Q: The target is bacterial carbon monoxide dehydrogenase, or possibly one domain of it: MKFDQVIEIPRPKIDIDETLSNIPRVARFIPGVEEVREMEDGSFEGILKVKVGPMTILLNGRVDVEQNQEAGDWVLKAKAQDKRIGGGASSTITAKVKQLDSGNTELAIASDIQLMGRLGELGQPLIKRKAIDMIEGFAKNLKASFE

The starting minibinder is: GSGLASLSDDEQRALYDRLEAAFGKDMDPLFLKAFLAFLLSDPTEKELNALFGDDDDDDDEEDKKQRKKFKKFYKENKDEIDKVQKAARAQ

Here is the predicted structure of the unmutated complex.
């Protein structure tokens, strides 16, 4: 499933890029992230707890984050699973960081998420809405970090 | 979606109505439909318990209350759920 979000942050682009480069700090802006560890190969291992009504999904996975040197985009690629239910997800999240004339920054987030196993049985619309809520929560926490 | 077995609209509707009554207006209809689809996909009891498991230290009181509603719903409707799943497998 694919969706896009645009966020305006009242900070210059350099502040946003500097923040996004600190992966352990940025991960704490994501609602439900409980653990993040850097692995020897530069990737990160993490745990994400997602509450959906009375259900709790517990994703354990690996995340790679890079800044594309040519475009300057930030690209997150993740694969995670909940072994308790035999379900998983893989995602590619791209953040484009644009300096606005106002001095603010526009953060355009494009998300591409694939569901596997039992998570797919919950249906795309429910998981998509939850994923959108999580990205909005990230944006709120990112903005708050500059206040 | 296509993962749902051939179920009469009346049986599926009746089970959905029971879900809605148990969880109330505070629960999103999208969640109730997704949860019904999950139940009809024939999950194991272990998988259900993992998703709706016991309280943990991070849960607030609303989380505990909703999990209790699920456990009550599952117990009270287990025969109907099993019946609906059996009808699905017969297709």
């Amino acid at each position: 499933m694919k969706f896009d979000q645009v966020i305006e942050i009242p900070r210059p682009k350099i502040d946003i890029d500097e923040t996004l480069s600190n992966i352990p700090r940025v991960a704490r802006f994501i609602p439900g992230v409980e653990e993040v560890r850097e692995m020897e190969d530069g990737s990160f291992e993490g745990i994400l707890k997602v509450k959906v009504g009375p259900m709790t999904i517990l994703l354990n996975g690996r995340v790679d984050v890079e800044q594309n040197q040519e475009a300057g985009d930030w690209v997150l690629k993740a694969k995670a699973q909940d072994k308790r239910i035999g379900g998983g997800a893989s995602s590619t999240i791209t953040a484009k960081v644009k300096q606005l004339d106002s001095g603010n920054t526009e953060l355009a987030i494009a998300s591409d998420i694939q569901l596997m196993g039992r998570l797919g049985e919950l249906g795309q619309p429910l998981i998509k809405r939850k994923a959108i809520d999580m990205i909005e929560g990230f944006a709120k926490n990112l903005k708050a970090s500059f206040e | 979606g296509s993962g749902l077995a051939s179920l009469s609209d009346d049986e599926q509707r009746a089970l959905y109505d029971r879900l809605e009554a148990a969880f109330g207006k505070d629960m999103d209809p999208l969640f109730l439909k997704a949860f019904l689809a999950f139940l009809l996909s024939d999950p194991t009891e272990k998988e259900l318990n993992a998703l709706f498991g016991d309280d943990d230290d991070d849960d607030d009181e609303e989380d505990k209350k909703q999990r209790k509603k699920f456990k009550k719903f599952y117990k009270e409707n287990k025969d109907e759920i099993d019946k609906v799943q059996k009808a699905a497998r017969a297709q």

A: Every structure and binding outcome here is computed, not measured.

Q: The first mutant is E47D+D56N+D58K. Binder Glu47 touches target Ile85 and forms a salt bridge with Arg118, binder Asp56 pairs with target Lys49, and binder Asp58 sits near target Glu34. How does it fare?

A: It is predicted to fare worse, with no reliable pose. Weakened salt bridges may be the cause. The starting design remains the current lead, the base for each mutant until one beats it.

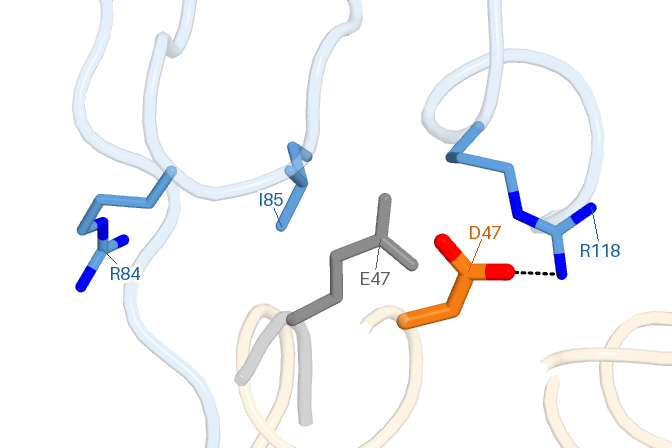
E47D near target Arg84, Ile85 and Arg118, with the old side chain gray, the new one orange and target residues blue. Each close-up shows one of several predicted models, with close polar atoms joined by dashes; the discussion ignores those that don't recur across predictions.

Q: Binder Met27 rests on target Gly53 and Pro54, its loop neighbor Asp28 pairs with target Arg129, and binder Arg67 grazes target Pro54 and Thr56. Is M27V+D28Y+R67I stronger or weaker?

A: Far weaker in the prediction, and not confidently placed. Losing the charge opposite Arg129 may contribute.

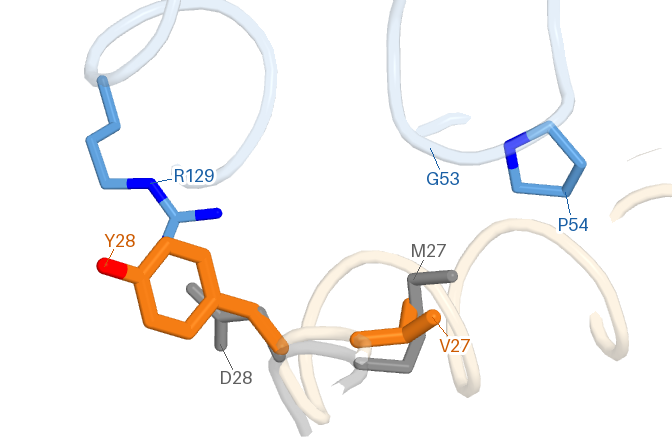
D28Y and M27V overlaid on the earlier pose, with target Gly53, Pro54 and Arg129.

Q: Is E47D alone, in helix 3 opposite target Ile85 and Arg118, bad news?

A: Yes, predicted binding falls, and the pose is uncertain. Aspartate keeps the charge but is one carbon shorter, so reach probably matters.

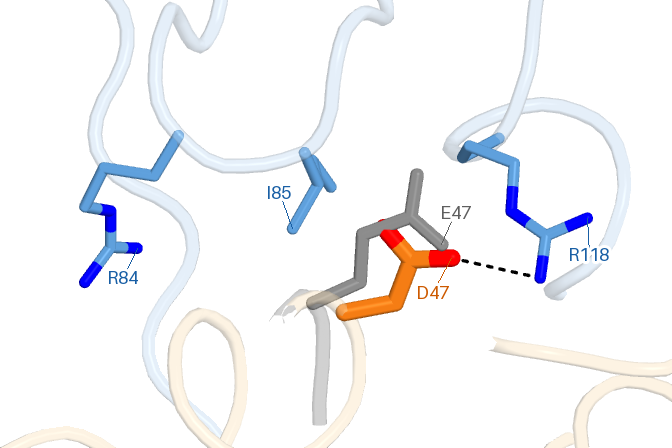
E47D beside target Arg84, Ile85 and Arg118.

Q: Binder Phe38, in helix 2, lies against target Arg118 and Leu122. Binder Arg67 only grazes the target, and Ala88 has no steady contact. F38L+R67K+A88R: good idea or bad?

A: Good: predicted affinity rises, making this the current lead. Leu38 keeps the Arg118 contact, Lys67 settles on target Pro54, and Arg88 stays unengaged. Binder Asp56 gains bonds to target Lys51 and Thr56. The fit may be closer, but no single mutation can be credited.

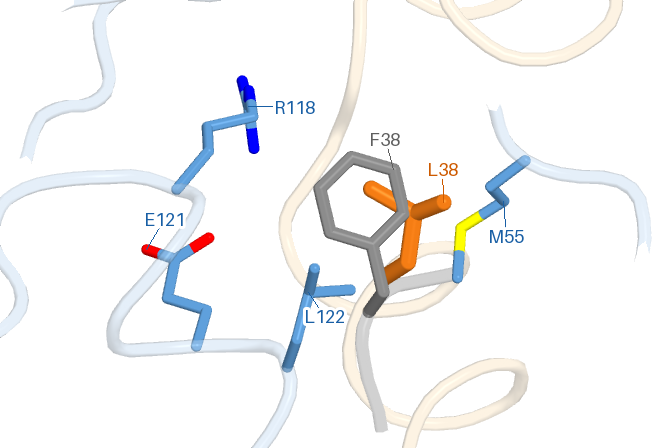
F38L with target Met55, Arg118, Glu121 and Leu122.

Q: Binder Phe31 covers target Val52, Pro54 and Met55, binder Ala37 skims target Glu121, and binder Glu47 pairs with target Arg118. How does F31M+A37Y+E47Y fare?

A: Far worse, by prediction, without a dependable pose. Giving up both aromatic packing and a salt bridge is a plausible cause.

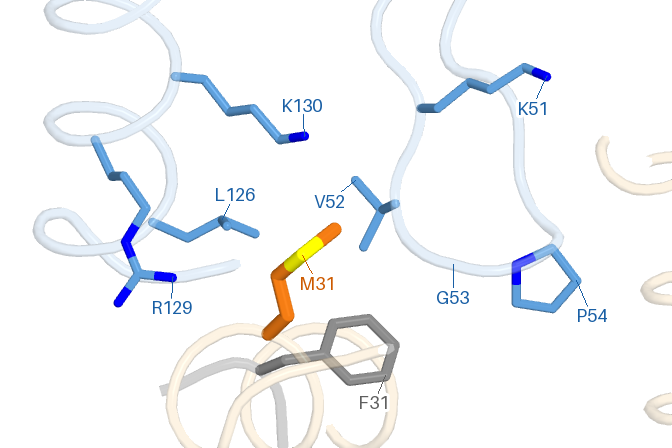
F31M with target Val52, Gly53, Pro54 and Leu126.

Q: Binder Leu51 nestles against target Met55 and Ile85 and shares a backbone hydrogen bond with Thr56. Binder Asp59 and Asp63 pair with target Lys51. Is L51F+D59N+D63M stronger or weaker?

A: Much weaker is the prediction, with no clear placement. Lys51 loses acidic partners, and the ring may crowd the leucine's site.

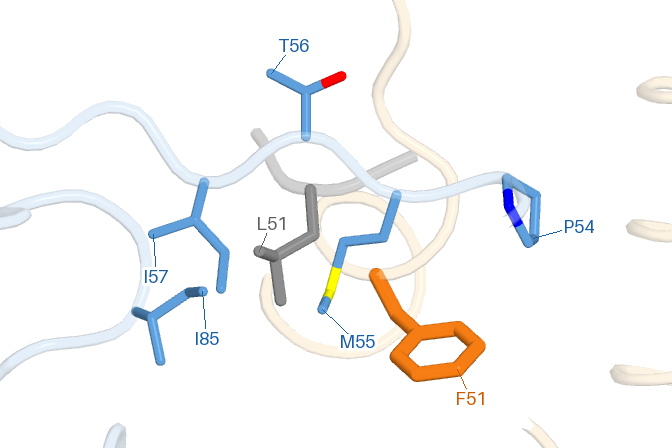
L51F with target Met55, Thr56, Ile57 and Ile85.

Q: Binder Ser41, in helix 2, hydrogen-bonds to target Arg118 and Glu121. Is S41A bad news?

A: No, it is good news for predicted binding, and becomes the current lead. Ala41 keeps the backbone bond to Arg118 and rests against Glu121, while binder Leu30 and Ala34 gain packing. The hydroxyl's bonds may not repay the cost of shedding water.

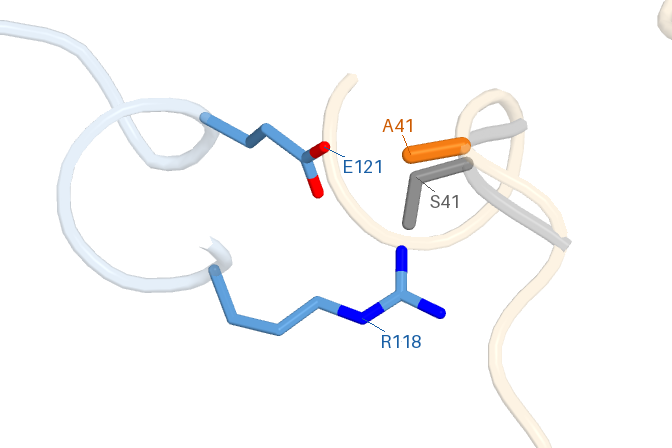
S41A with target Arg118 and Glu121.

Q: Binder Tyr16 has no lasting contact, while Ala37 and Pro43 just brush target Glu121 and Arg118, respectively. Y16W+A37G+P43M: good idea or bad?

A: Good: computed affinity rises, and this is now the current lead. The new residues touch the target no more than the old ones, so the contacts leave the gain unexplained.

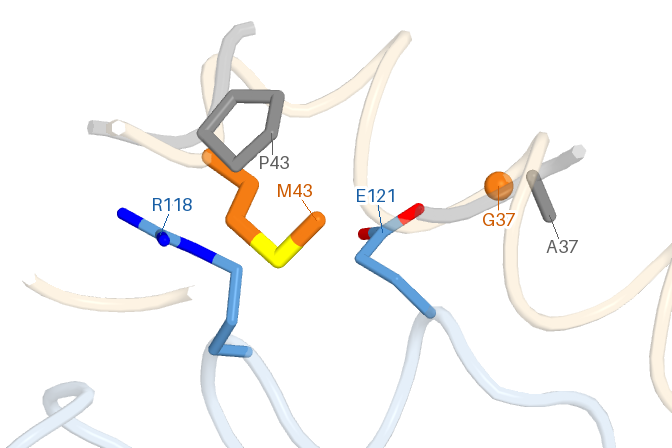
A37G and P43M with target Arg118 and Glu121.

Q: Binder Leu30 lies on target Pro125 and Leu126, binder Glu47 pairs with target Arg118, and binder Lys67 meets target Pro54. How does L30F+E47K+K67R fare?

A: It is predicted to fare far worse, with an unresolved pose. Repulsion between Lys47 and Arg118 is one likely factor.

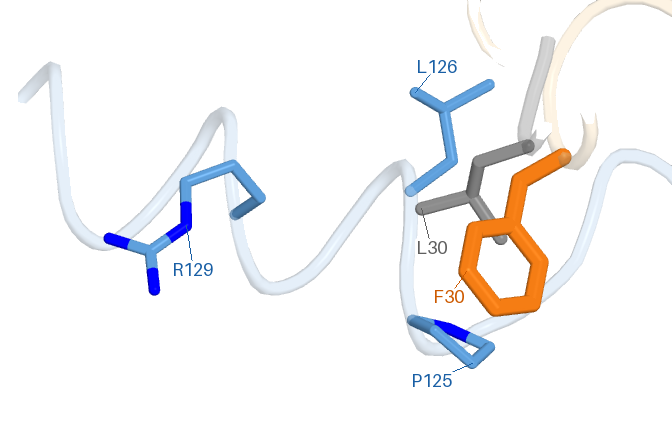
L30F with target Pro125, Leu126 and Arg129.

Q: Binder Ala34 touches target Leu122, binder Phe70 touches target Pro54, and binder Glu47 still has its salt bridge. Is A34G+E47Q+F70I stronger or weaker?

A: Stronger, as modelled, so it becomes the current lead. Gln47 lies against target Ile85 and Arg118 and hydrogen-bonds to the latter. Gly34 hardly reaches the target, and Ile70 has no steady contact. Length and hydrogen bonding may matter more than charge at 47, though that mutation is not isolated.

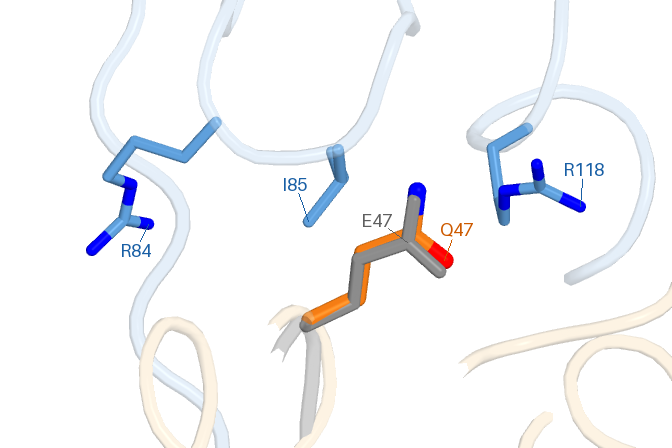
E47Q with target Arg84, Ile85 and Arg118.

Q: Binder Lys65, in helix 4, makes no consistent contact. Is K65R bad news?

A: Neither good nor bad for predicted binding. Arg65 is also unengaged, which probably explains it. The current lead keeps lysine.

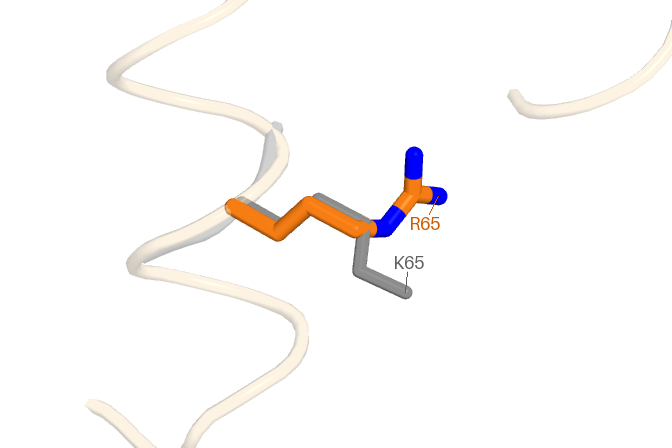
K65R, with no target residue near enough to draw.

Q: Binder Phe31 covers target Val52, Pro54 and Met55, while binder Leu4 and Ile70 lack steady contacts. L4I+F31V+I70M: good idea or bad?

A: Bad: predicted binding drops sharply. Met70 reaches Pro54, but Val31 holds only Val52, and binder Gln47 loses its hydrogen bond. Valine seems too small to span this hydrophobic patch.

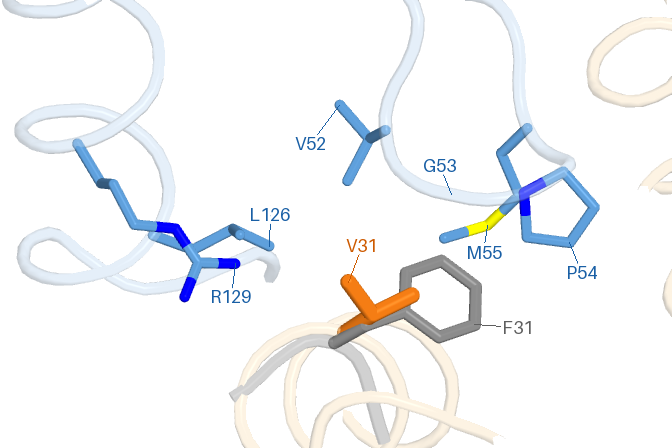
F31V with target Val52, Gly53, Pro54 and Met55.

Q: Binder Gly34 skims target Leu122, and binder Ala50 meets target Arg84 through packing and a backbone bond. Binder Asp58, near target Glu34, bonds to target Lys49 and Lys51. How does G34A+A50F+D58M fare?

A: Worse, in the prediction. Ala34 contacts Leu122, Phe50 touches Arg84 without the backbone bond, and Met58 merely leans on the lysines. Packing seems a poor substitute for those polar bonds.

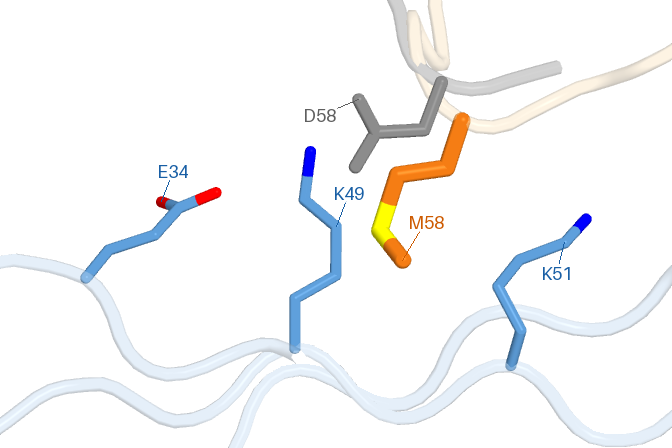
D58M with target Glu34, Lys49 and Lys51.

Q: Binder Phe31 and Leu51 both contact target Met55, and binder Lys67 rests on target Pro54. Is F31Y+L51Y+K67Y stronger or weaker?

A: Far weaker, as computed. Tyr31 trades Pro54 and Met55 for target Gly53 and Leu126, and Tyr67 nearly loses Pro54. Tyr51 gains a hydrogen bond to target Asp82, which apparently cannot offset the poorer coverage around Pro54.

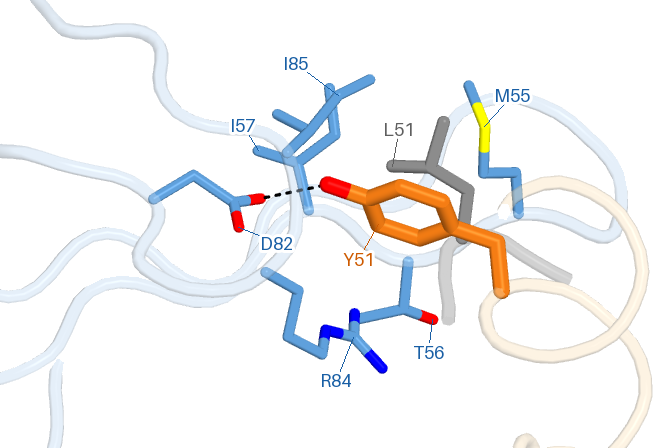
L51Y with target Met55, Asp82, Arg84 and Ile85.

Q: Binder Leu30 covers target Pro125, Leu126 and Arg129, binder Gly37 brushes target Glu121, and binder Phe52 sits on target Pro54 and Met55. Is L30E+G37Y+F52R bad news?

A: Yes, very bad for predicted binding, and no trustworthy pose emerges. Charged side chains probably suit neither hydrophobic patch.

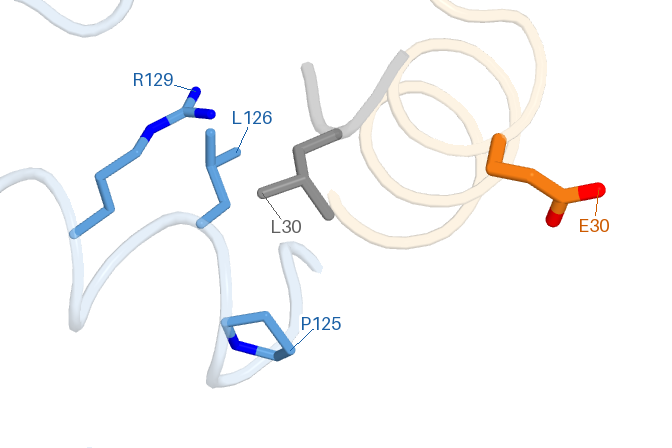
L30E overlaid on the earlier pose, with target Pro125, Leu126 and Arg129.

Q: Binder Gly34 skims target Leu122, binder Ala41 meets target Arg118 and Glu121, and binder Phe52 covers target Pro54 and Met55. G34A+A41S+F52V: good idea or bad?

A: Bad: expected binding drops. Ala34 touches Leu122 and Ser41 adds a hydrogen bond to Arg118, but Val52 scarcely reaches its patch. The missing ring probably hurts, and serine has already trailed alanine at 41.

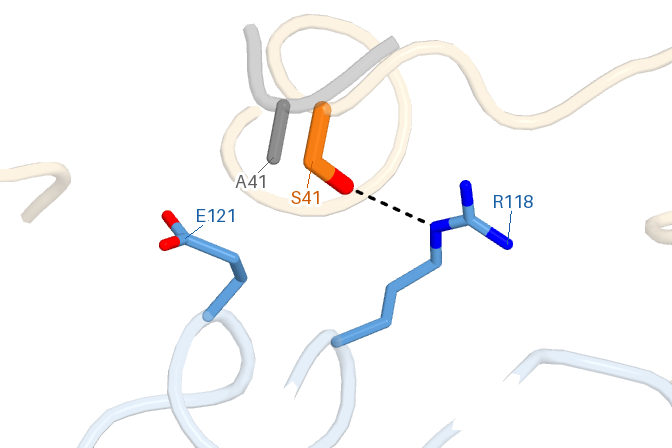
A41S with target Arg118 and Glu121.

Q: A41S+F52V+Q66L repeats two of those mutations and replaces binder Gln66, which lies on target Pro54. How does it fare?

A: It too is predicted to fare worse. Leu66 keeps the Pro54 contact, Ser41 bonds to target Arg118, and Val52 again falls short. The shared pair is the likely cause.

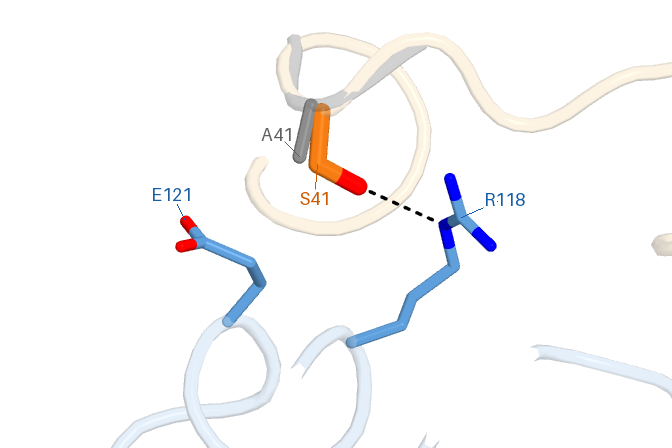
A41S beside target Arg118 and Glu121.

Q: Binder Leu7, in helix 1, has no stable target contact. Is L7E stronger or weaker?

A: Neither; predicted binding is comparable, presumably because Glu7 also stays clear of the target. The current lead is unchanged.

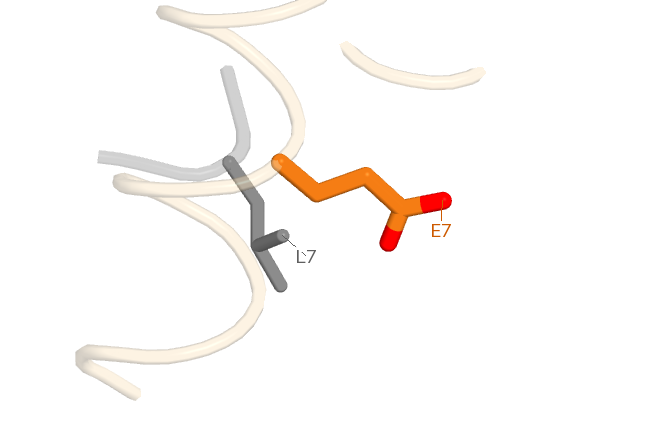
L7E, with no target residue within drawing range.

Q: Binder Gln47 bonds to target Arg118, binder Asp63 pairs with target Lys51, and binder Gln66 touches target Pro54. Is Q47Y+D63Y+Q66M bad news?

A: Yes, predicted binding weakens. Tyr47 lies against target Arg84, Ile85 and Arg118, while Tyr63 and Met66 both touch Pro54. The added packing probably fails to replace the lost hydrogen bond and salt bridge.

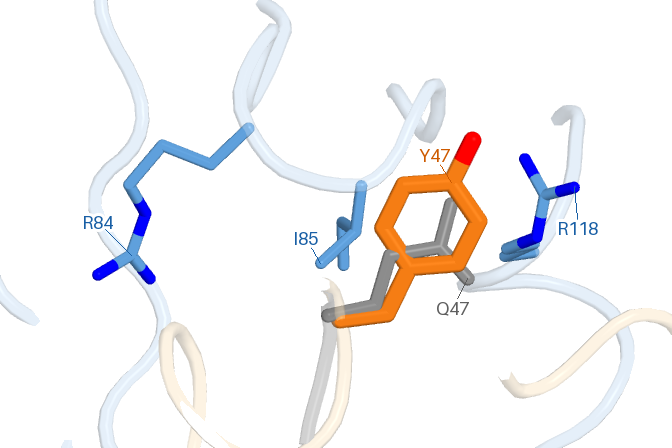
Q47Y with target Arg84, Ile85 and Arg118.

Q: Which design is best overall?

A: The one carrying Y16W+A34G+A37G+F38L+S41A+P43M+E47Q+R67K+F70I+A88R, predicted to bind far better than the start, with a confidently modelled interface: GSGLASLSDDEQRALWDRLEAAFGKDMDPLFLKGFLGLLLADMTEKQLNALFGDDDDDDDEEDKKQKKKIKKFYKENKDEIDKVQKARRAQ

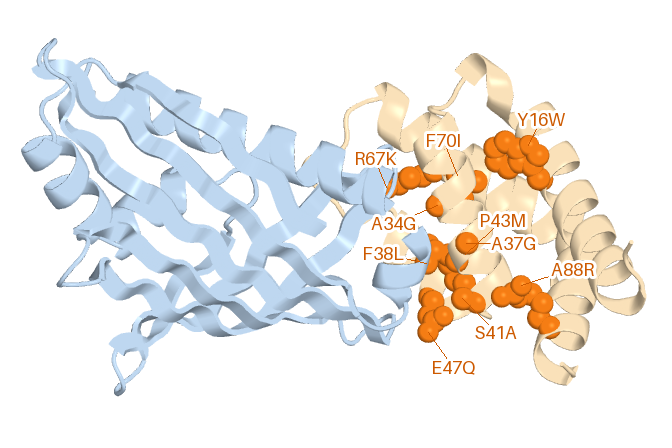
The final complex, with the target pale blue, the binder pale orange and side chains that differ from the start as orange spheres.

Q: What does this target want from a binder?

A: The predictions favor a hydrophobic center: binder Phe31 and Phe52 over target Pro54 and Met55, binder Leu51 against target Met55 and Ile85, and binder Leu30 on target Pro125 and Leu126. Around target Arg118, they favor alanine at binder position 41 and a long polar side chain at 47, with glutamine there and leucine at 38 in the best design.

They also favor keeping binder Asp28, Asp56, Asp58, Asp59 and Asp63 facing target Arg129, Lys49 and Lys51. They disfavor shrinking the central residues or making them polar, shortening residue 47 or making it positive, and trading polar bonds for bulk. Of these preferences, only alanine over serine at 41 and glutamate over aspartate at 47 rest on single mutations; the rest are inferred from combined ones.